# Recognition of a viral NFACT RNA-binding domain by an antibody Fv

The surface covered by the antibody was made mostly of loops, with exposed hydrophobic side chains and backbone groups set among lysines. It belonged to an NFACT RNA-binding domain-containing protein from a viral metagenome, possibly one domain of a longer chain. All structures and binding outcomes here were computed predictions, and none was measured.

Target: MKTLYIDNYTYRIGANAKENDQLIESSDKLDTWFHLDDLPSCHGIINCPIDKLSKQIIYLCAINIKKNSKFKKICNVKVVYTQIENIKKTDKLGEVQLLKKCKTILV

Starting Fv: VH: QVHLQQSGAELLRPGTSVKMSCKASGYNIRSYLIGWTKQRPGHGLEWIGDIAASYGVANYNEKFKGKATLTADKSSSTAYMQFSSLTSEDSAIYYCAREIDGYSYDGVDYYWGQGTSVTVSS VL: DIILTQDELSNPVTSGESVSISCRSSKSVVNDLGNNKLNWFLQRPGQSPQLLIYLGSYLDSGVSDRFSGSGSGTDFTLEISRVKAEDVGVYYCQQDLLDPYTFGGGTKLEIK

Predicted starting complex, target first:
């Protein structure tokens, strides 16, 4: 589990499927979750509601997901982000289902 | 059932080129990189590079840059590797493989194709 | 480039014994998340490589629990308990931390 401090927020990143599940379970419903769009990646969660995040903080959260993936050298990778209340864990370790259309950023 | 089916053996002359294929089934080729590896007798395994079919972007081992060209066709779920200016040192078995991400819920499996034997005879 | 060094086994192994295979890396293979980007493959005679262990210690789906991986950073070990005839082949470690990804030279396992 990696922890970054961004402004007054704590950004946590799961290192494997088990940590990703634990991270989601321990997070508040209004925390913001980050993941590569429809690609395998670690999960990042910042303890801040999505509407209070600056574009700069969103970018930093997203780039840290990409750089820890097999897609790190590719330009303009799509990252999805939404509040924890809008995702649901599946039966598969480290997998989530999106409950609604989510915001995206290219990094 | 993830499967990578590679094209058949090739017998080629020096100075020519070859393009071999790797057809993926049982998963979405867009979601993983396809890596390519060279194996010569007595020389072990050498990573050539990989390609992200979702983005059409390849990364190369510098040793093979300019020698190998990696492409992918998402509609046919097929990755390709082209070798140019063939020499006897290019005689090897070439494998494609779905690379590991470490986050996958389906057991990550590094699925390898059966290999394409390339023989360059002088 | 990251160089991976594997030792040779000095003798064929008796069926049913345990064996350890080493892999040493010229640089740490730990990523920013603390994962060991170190994989183990078995290539049986005439076959493609098969993944056994990923991230240094995780057993791949469908692989026998007679296989286990340990170590971190630069020193890794693959252990095989109760060696069987089906375990014969060449064992490779691979790092996928930094491009170019590299393999060890291989360790041949033979049964007498």
């Amino acid at each position: 589990m990696k922890t970054l401090y961004i402004d007054n927020y704590t950004y946590r990143i799961g290192a494997n499927a088990k940590e990703n599940d634990q991270l989601i379970e321990s997070s508040d419903k209004l925390d913001t979750w980050f993941h590569l769009d429809d690609l395998p990646s670690c999960h990042g969660i910042i303890n801040c509601p999505i509407d209070k995040l600056s574009k700069q903080i969103i970018y930093l959260c997203a780039i840290n997901i990409k750089k820890n993936s097999k897609f790190k050298k590719i330009c303009n990778v799509k990252v999805v982000y939404t509040q924890i209340e809008n995702i649901k864990k599946t039966d598969k370790l480290g997998e989530v289902q999106l409950l609604k259309k989510c915001k995206t950023i290219l990094v | 059932q993830v499967h990578l089916q590679q094209s058949g053996a090739e017998l080629l002359r020096p100075g020519t080129s070859v393009k071999m294929s790797c057809k993926a089934s049982g998963y979405n080729i867009r979601s993983y990189l396809i890596g390519w590896t060279k194996q010569r007798p007595g020389h072990g395994l050498e990573w050539i590079g990989d390609i992200a079919a979702s983005y059409g972007v390849a990364n190369y081992n510098e040793k093979f840059k300019g020698k190998a060209t990696l492409t992918a066709d998402k509609s046919s779920s097929t990755a390709y590797m082209q070798f140019s200016s063939l020499t006897s040192e290019d005689s090897a078995i070439y494998y494609c493989a779905r690379e590991i991400d470490g986050y996958s819920y389906d057991g990550v499996d590094y699925y390898w194709g059966q290999g394409t034997s390339v023989t360059v005879s002088s | 480039d990251i160089i991976l060094t594997q030792d040779e086994l000095s003798n064929p192994v008796t069926s049913g014994e345990s064996v350890s295979i080493s892999c040493r890396s010229s640089k740490s293979v730990v990523n920013d998340l603390g994962n060991n980007k170190l994989n183990w493959f078995l290539q049986r005679p005439g076959q493609s490589p098969q993944l056994l262990i990923y991230l240094g210690s995780y057993l791949d789906s469908g692989v026998s629990d007679r296989f286990s991986g340990s170590g971190s950073g630069t020193d890794f070990t693959l252990e095989i308990s109760r060696v069987k005839a089906e375990d014969v082949g060449v064992y490779y470690c691979q790092q996928d931390l930094l491009d170019p990804y590299t393999f060890g030279g291989g360790t041949k396992l033979e049964i007498k």

Heavy- and light-chain residues carry the prefixes H: and L:, and target residues carry none. Numbering runs sequentially along each chain.

At the start, CDR-H2 covered Leu39, Phe71, Ile74 and Val77, while CDR-H3 and CDR-L1 met around Ala15 and Cys42. Acidic side chains paired with Lys2, Lys70 and Lys73. Each trial mutated the best design so far, called the parent, and only mutations that improved on it were carried forward.

## 1. H:Asp101→Met, H:Gly102→Asn and H:Tyr103→Arg

When this CDR-H3 variant was set against the parent, the predicted advantage lay heavily with the parent. H:Asp101 had rested on Pro40, and H:Gly102 had grazed Asn16. H:Tyr103 had covered Ala15, Ser41 and Cys42 and hydrogen-bonded to the Asn68 backbone. The variant could not be placed with confidence, so its contacts were unknown. Trading an acid and a ring for added positive charge may have suited this lysine-rich surface poorly.

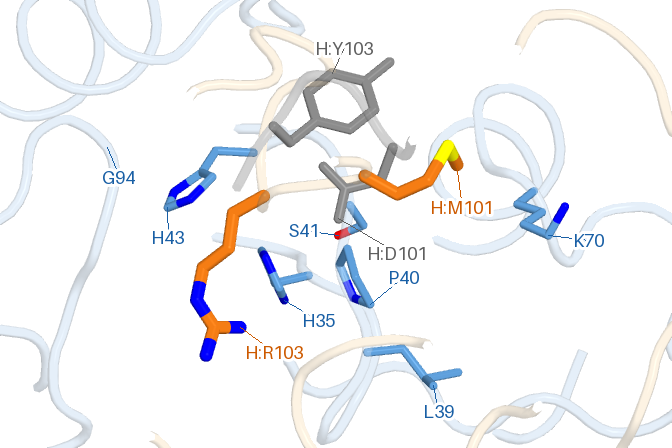
H:Tyr103→Arg and H:Asp101→Met near Pro40, Ser41 and Lys70, with old side chains gray, new ones orange and target residues blue. Each close-up shows one of several predicted models, with close polar atoms joined by dashes; a bond that most other predictions lack is treated as absent in the text.

## 2. H:Ser31→Lys and H:Tyr103→Phe

Relative to the parent, this pair strengthened the predicted association and was kept. In CDR-H1, the short serine had only brushed the target, whereas H:Lys31 reached Asp38 and formed a salt bridge. H:Phe103 still covered Ala15, Ser41 and Cys42 but lacked the hydroxyl that had bonded to Asn68. H:Tyr105 also lost touch with Glu95. The new charge pair was a plausible source of the gain, although neither mutation was tested alone.

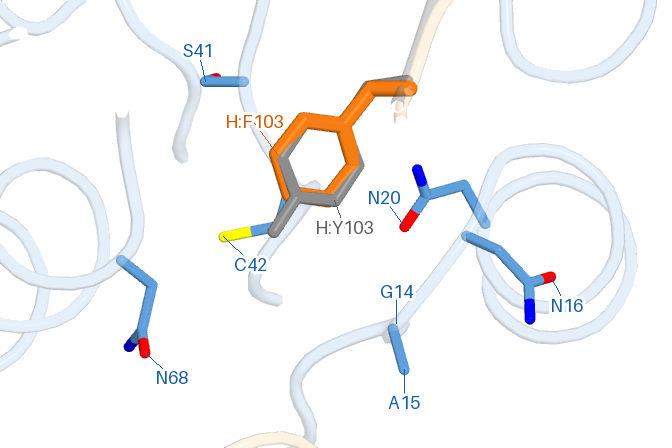
H:Tyr103→Phe beside Ala15, Ser41, Cys42 and Asn68.

## 3. H:Leu33→Phe, H:Tyr55→Phe and H:Ser104→Glu

The Fv carrying these mutations outperformed the parent in predicted binding and replaced it. In CDR-H1, H:Phe33 lay against Lys70 and Phe71 as the leucine had, but with a broader face. In CDR-H2, H:Phe55 added Leu39 to the tyrosine's contacts with Phe71, Ile74 and Val77. H:Glu104, like the serine, barely reached the target. H:Lys31 settled against Asp38, while L:Asp96 lost its salt bridge to Lys70. Fuller hydrophobic packing around Phe71 may have outweighed that loss.

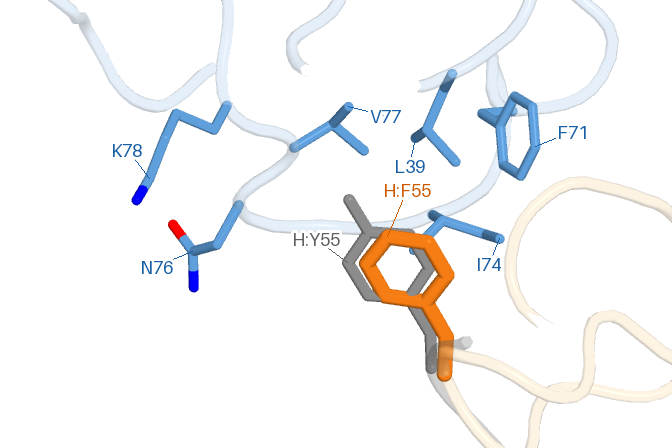
H:Tyr55→Phe among Leu39, Phe71, Ile74 and Val77.

## 4. H:Arg30→Thr and L:Leu97→Asn

The predicted contest between this pair and the parent was a tie, so the parent stayed. Before and after mutation, position H:30 in CDR-H1 only skimmed Leu39, and L:97 in CDR-L3 only skimmed Lys72. Such rim positions probably had little to gain or lose. Elsewhere, H:Asp50 paired with Lys70 and H:Tyr105 met Lys92, while H:Phe103 slipped off Ala15.

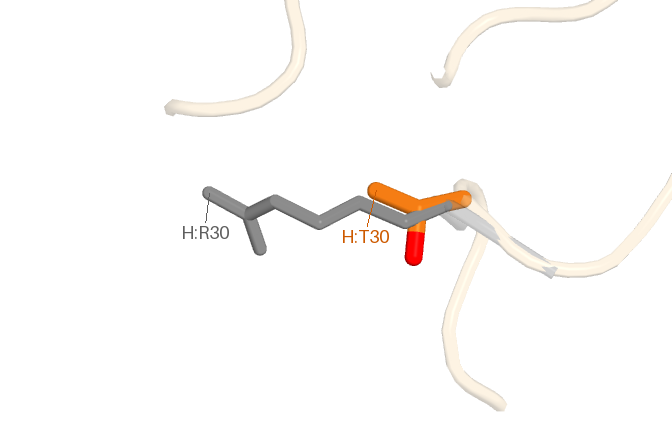
H:Arg30→Thr, with no target residue close enough to be drawn.

## 5. H:Phe103→Leu, H:Tyr105→Trp and L:Asn35→Leu

These mutations greatly weakened the modelled association. H:Leu103 held Ser41 and Cys42 but not Ala15, and H:Trp105 remained as marginal as the tyrosine. In CDR-L1, L:Leu35 still touched Ala15 but could not replace the asparagine's hydrogen bond to its backbone. L:Leu33 also left Cys42. Since H:Phe103 had left Ala15 harmlessly in trial 4, the missing hydrogen bond or looser packing at Cys42 seemed likelier causes.

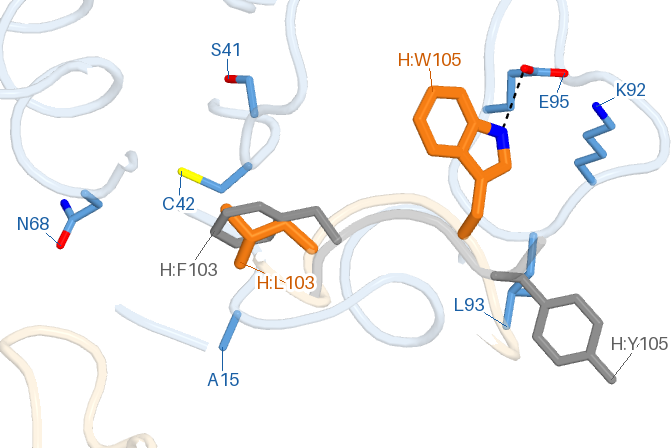
H:Phe103→Leu and H:Tyr105→Trp with Ala15, Ser41, Cys42 and Leu93.

## 6. L:Asp32→Asn and L:Tyr58→Leu

This variant matched the parent in predicted binding and was not adopted. In CDR-L1, L:Asp32 had by now only a glancing contact with Lys2, and the asparagine made a backbone hydrogen bond to that residue. In CDR-L2, L:Leu58 gave up the tyrosine's hydrogen bond to Asn16 and found no lasting contact. Either the gain offset the loss, or neither bond mattered much.

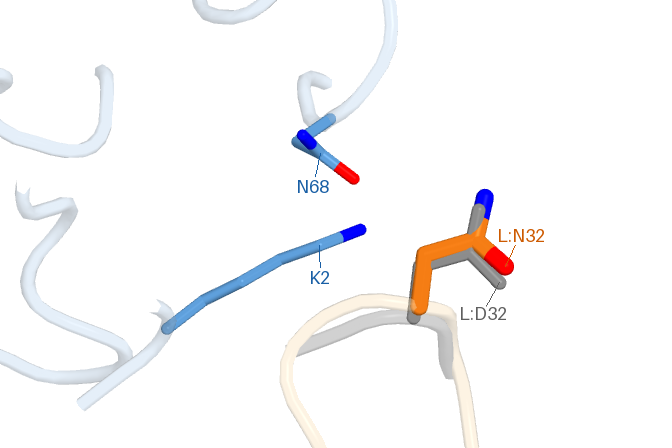
L:Asp32→Asn near Lys2 and Asn68.

## 7. H:Asp101→Asn, L:Leu33→Ser and L:Asn35→Tyr

Against this variant, the parent held a large predicted advantage. In CDR-L1, L:Leu33 had nestled among Lys2, Ile13, Ala15, Cys42 and Asn68; the serine traded that packing for hydrogen bonds to Asn64 and Asn68. L:Tyr35 exchanged the backbone bond at Ala15 for others at Lys2 and Ile13. Position H:101, now uncharged, moved from Lys70 to Pro40, and H:Phe55 left Val77. The new polar contacts apparently could not repay what was lost, perhaps chiefly the leucine's hydrophobic fit.

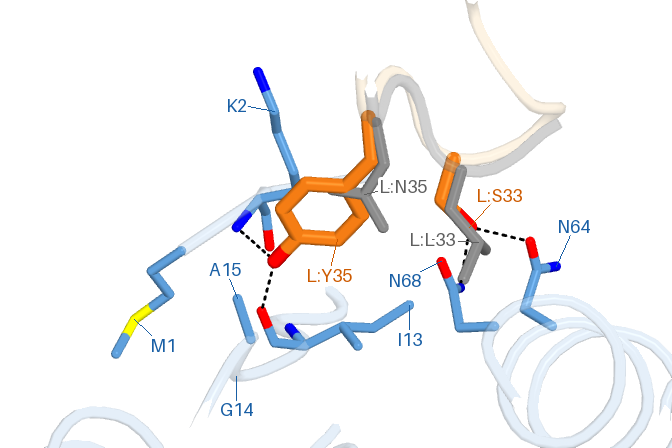
L:Leu33→Ser and L:Asn35→Tyr near Lys2, Ile13, Ala15 and Asn68, with the old binder laid onto the new pose.

## 8. H:Phe55→Ile, H:Asp101→Tyr and L:Leu33→Ile

Relative to the parent, these mutations sharply weakened the predicted association. They removed the ring on the Phe71 patch and the acid beside Lys70, and reshaped the side chain that lay between Ala15 and Asn68. Isoleucine is as hydrophobic as leucine but branches nearer the backbone, so it need not fit the same hollow. No reliable pose emerged, leaving no contacts from which to assign blame.

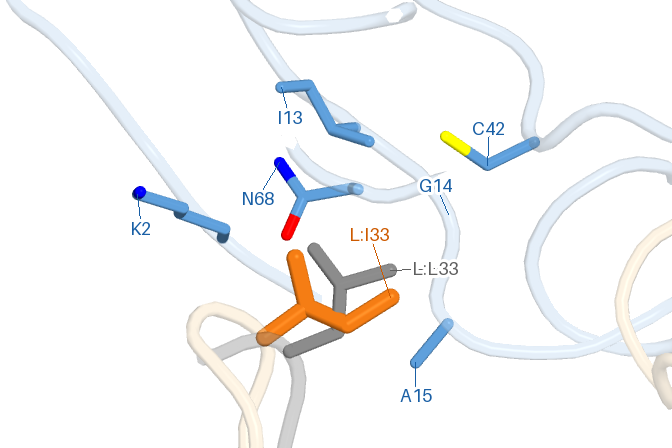
L:Leu33→Ile among Lys2, Ile13, Ala15, Cys42 and Asn68.

## 9. H:Asp101→Asn, H:Gly102→Thr and H:Phe103→Val

With these CDR-H3 mutations, the Fv underperformed the parent in predicted binding. H:Asn101 again lay on Pro40 instead of Lys70, and H:Thr102 brushed Ala15 and Asn16 where glycine had made no steady contact. H:Val103 kept Ser41 and Cys42, traded Ala15 for Pro40, and made a backbone hydrogen bond to Asn20. As in trial 5, a smaller residue at H:103 coincided with L:Leu33 leaving Cys42, suggesting that the ring helped organize this patch.

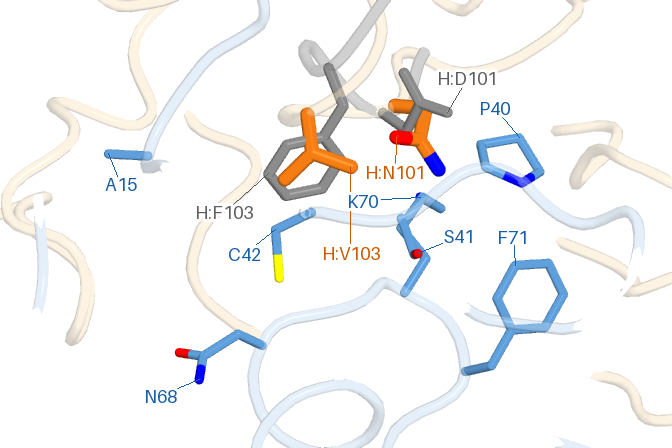
H:Phe103→Val and H:Asp101→Asn near Pro40, Ser41, Cys42 and Lys70.

## 10. H:Asn59→Thr and L:Tyr101→Phe

This pair tied with the parent in the predictions and was set aside. In CDR-H2, H:Thr59 hydrogen-bonded to Lys73, which the asparagine had barely reached; H:Phe33 and H:Asp50 also engaged that lysine. In CDR-L3, L:Phe101 lacked the hydroxyl that had bonded to Lys70. Gains at one lysine may have balanced the loss at the other.

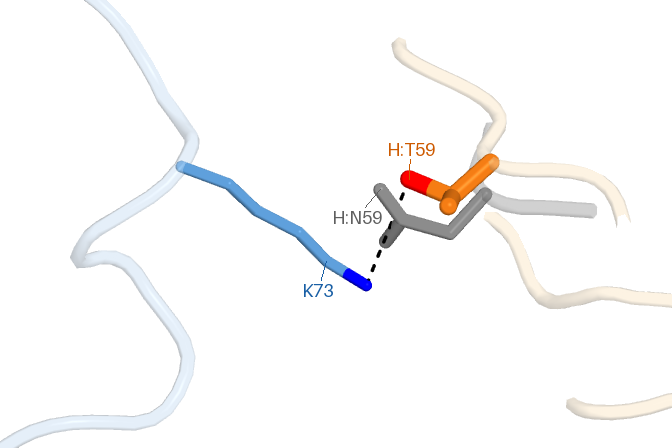
H:Asn59→Thr beside Lys73.

## 11. H:Lys31→Arg, H:Phe55→Tyr and H:Phe103→Tyr

These mutations left the predicted association essentially unchanged, and the parent stayed. H:Arg31 preserved the Asp38 salt bridge, bonded to that residue's backbone, and lay on Leu39 and Pro40. Both tyrosines packed as the phenylalanines had, and H:Tyr103 regained its bond to Asn68. H:Glu104, however, came near the like-charged Glu95. Unless these effects cancelled, the positive charge and the rings mattered more than the extra hydrogen bonds.

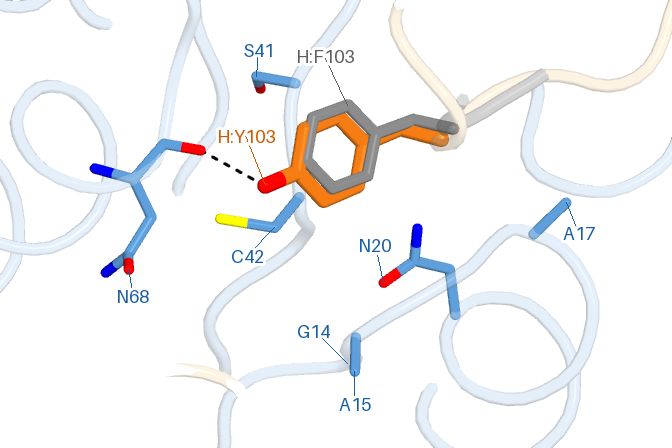
H:Phe103→Tyr beside Ala15, Ser41, Cys42 and Asn68.

## 12. H:Phe33→Trp, H:Phe55→Met and L:Tyr101→Trp

The Fv bearing these mutations fell far short of the parent in modelled binding. H:Trp33 kept the contacts with Lys70 and Phe71, but H:Met55 held only Phe71 and Ile74, releasing Leu39 and Val77. L:Trp101 leaned on Lys70 in place of hydrogen-bonding to it, while H:Asp50 paired with that lysine. A flexible chain probably covered the hydrophobic patch less well than a ring, though crowding by the tryptophans may also have contributed.

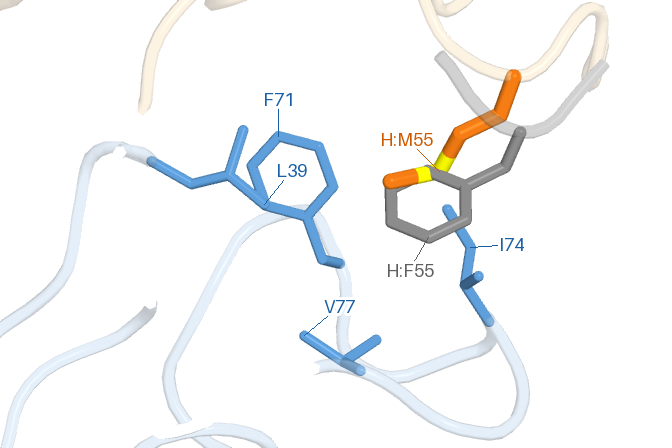
H:Phe55→Met among Leu39, Phe71, Ile74 and Val77.

## 13. H:Ser54→Lys, H:Tyr105→Gly and L:Leu97→Asp

Here the predicted advantage went to the variant, which became the parent. In CDR-H3, H:Tyr105 had only grazed Ala17 and Leu93, whereas glycine formed a backbone-to-backbone hydrogen bond with Leu93. Its small size and flexibility may have let the loop approach more closely. H:Lys54 in CDR-H2 brushed Asp37 and Leu39 rather than Phe71, and L:Asp97 made no steady contact. Longer-range electrostatic help from either remained possible.

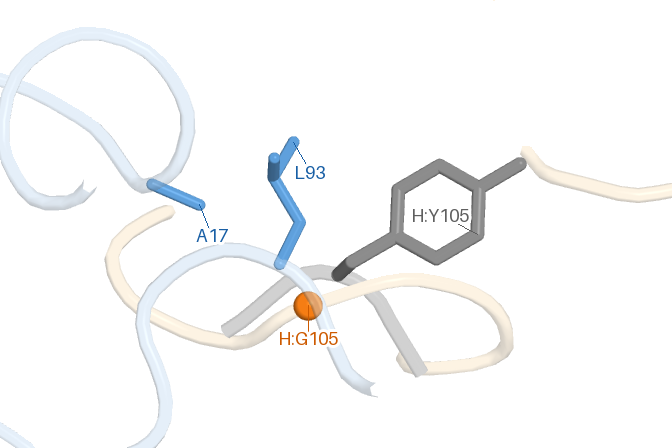
H:Tyr105→Gly near Ala17 and Leu93.

## 14. H:Phe55→Ile, L:Asn35→Trp and L:Tyr101→Trp

Relative to the parent, these mutations greatly weakened the predicted association. H:Ile55 retained Phe71 but lost Leu39 and Ile74. L:Trp35 lay against Lys2, Ala15 and Asn68 without the asparagine's backbone bond, and seemed to displace L:Leu33, which left Lys2 and Ala15 for Asn64. L:Trp101 again replaced a hydrogen bond to Lys70 with packing, and H:Lys31 loosened against Asp38. New hydrogen bonds from L:Asn31 to Asn68 and L:Gly34 to Lys2 evidently did not compensate.

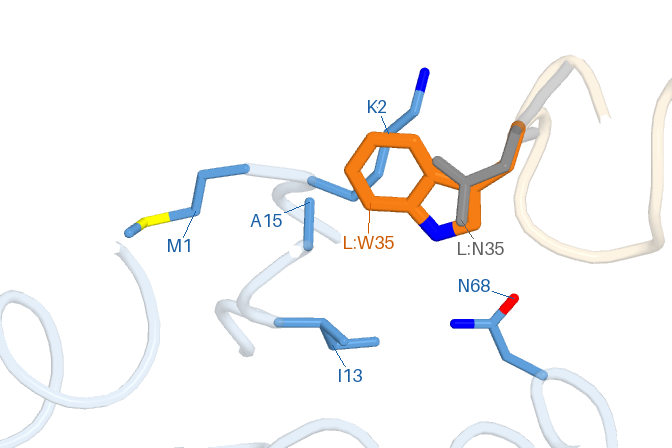
L:Asn35→Trp near Lys2, Ala15 and Asn68, with the old binder laid onto the new pose.

## What the target asked of a binder

The best design came from trial 13 and retained the mutations of trials 2 and 3. Its interface was modelled confidently, and its predicted binding far exceeded that of the starting Fv.

Final Fv: VH: QVHLQQSGAELLRPGTSVKMSCKASGYNIRKYFIGWTKQRPGHGLEWIGDIAAKFGVANYNEKFKGKATLTADKSSSTAYMQFSSLTSEDSAIYYCAREIDGFEGDGVDYYWGQGTSVTVSS VL: DIILTQDELSNPVTSGESVSISCRSSKSVVNDLGNNKLNWFLQRPGQSPQLLIYLGSYLDSGVSDRFSGSGSGTDFTLEISRVKAEDVGVYYCQQDDLDPYTFGGGTKLEIK

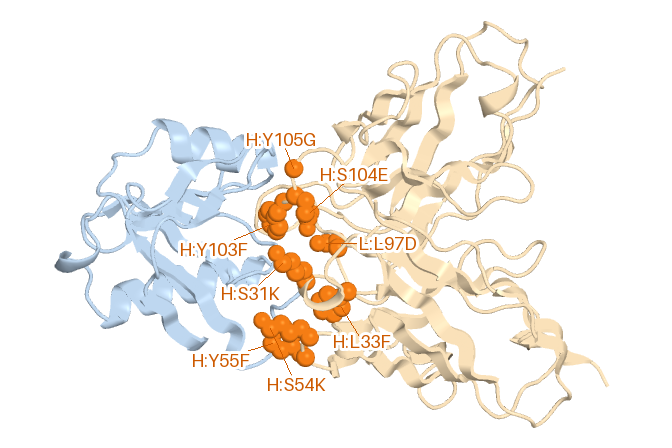
The final complex, with the target pale blue, the binder pale orange and side chains that differ from the start as orange spheres.

Because mutations came in groups, the preferences of single positions remained inferences. The predictions favored aromatic rings on two patches: H:55 over Leu39, Phe71 and Ile74, supported by H:Phe33, and H:103 over Ala15, Ser41 and Cys42. Phenylalanine and tyrosine both served at H:55 and H:103. Beside the second ring, they favored L:Leu33 for packing and the compact L:Asn35 for its bond to the Ala15 backbone.

Around these patches, they favored complementary charge: lysine or arginine at H:31 for Asp38, H:Asp50, H:Glu99 and H:Asp101 around Lys70, and L:Asp99 for Lys73. Glycine suited H:105, where the backbone met Leu93, while H:30 and L:97 tolerated change.

The predictions disfavored variants with non-aromatic residues at H:55 or H:103, any tested replacement of L:Leu33, L:Asn35 or H:Asp101, or tryptophan at L:101. Added hydrogen bonds did not rescue designs that had lost their core packing.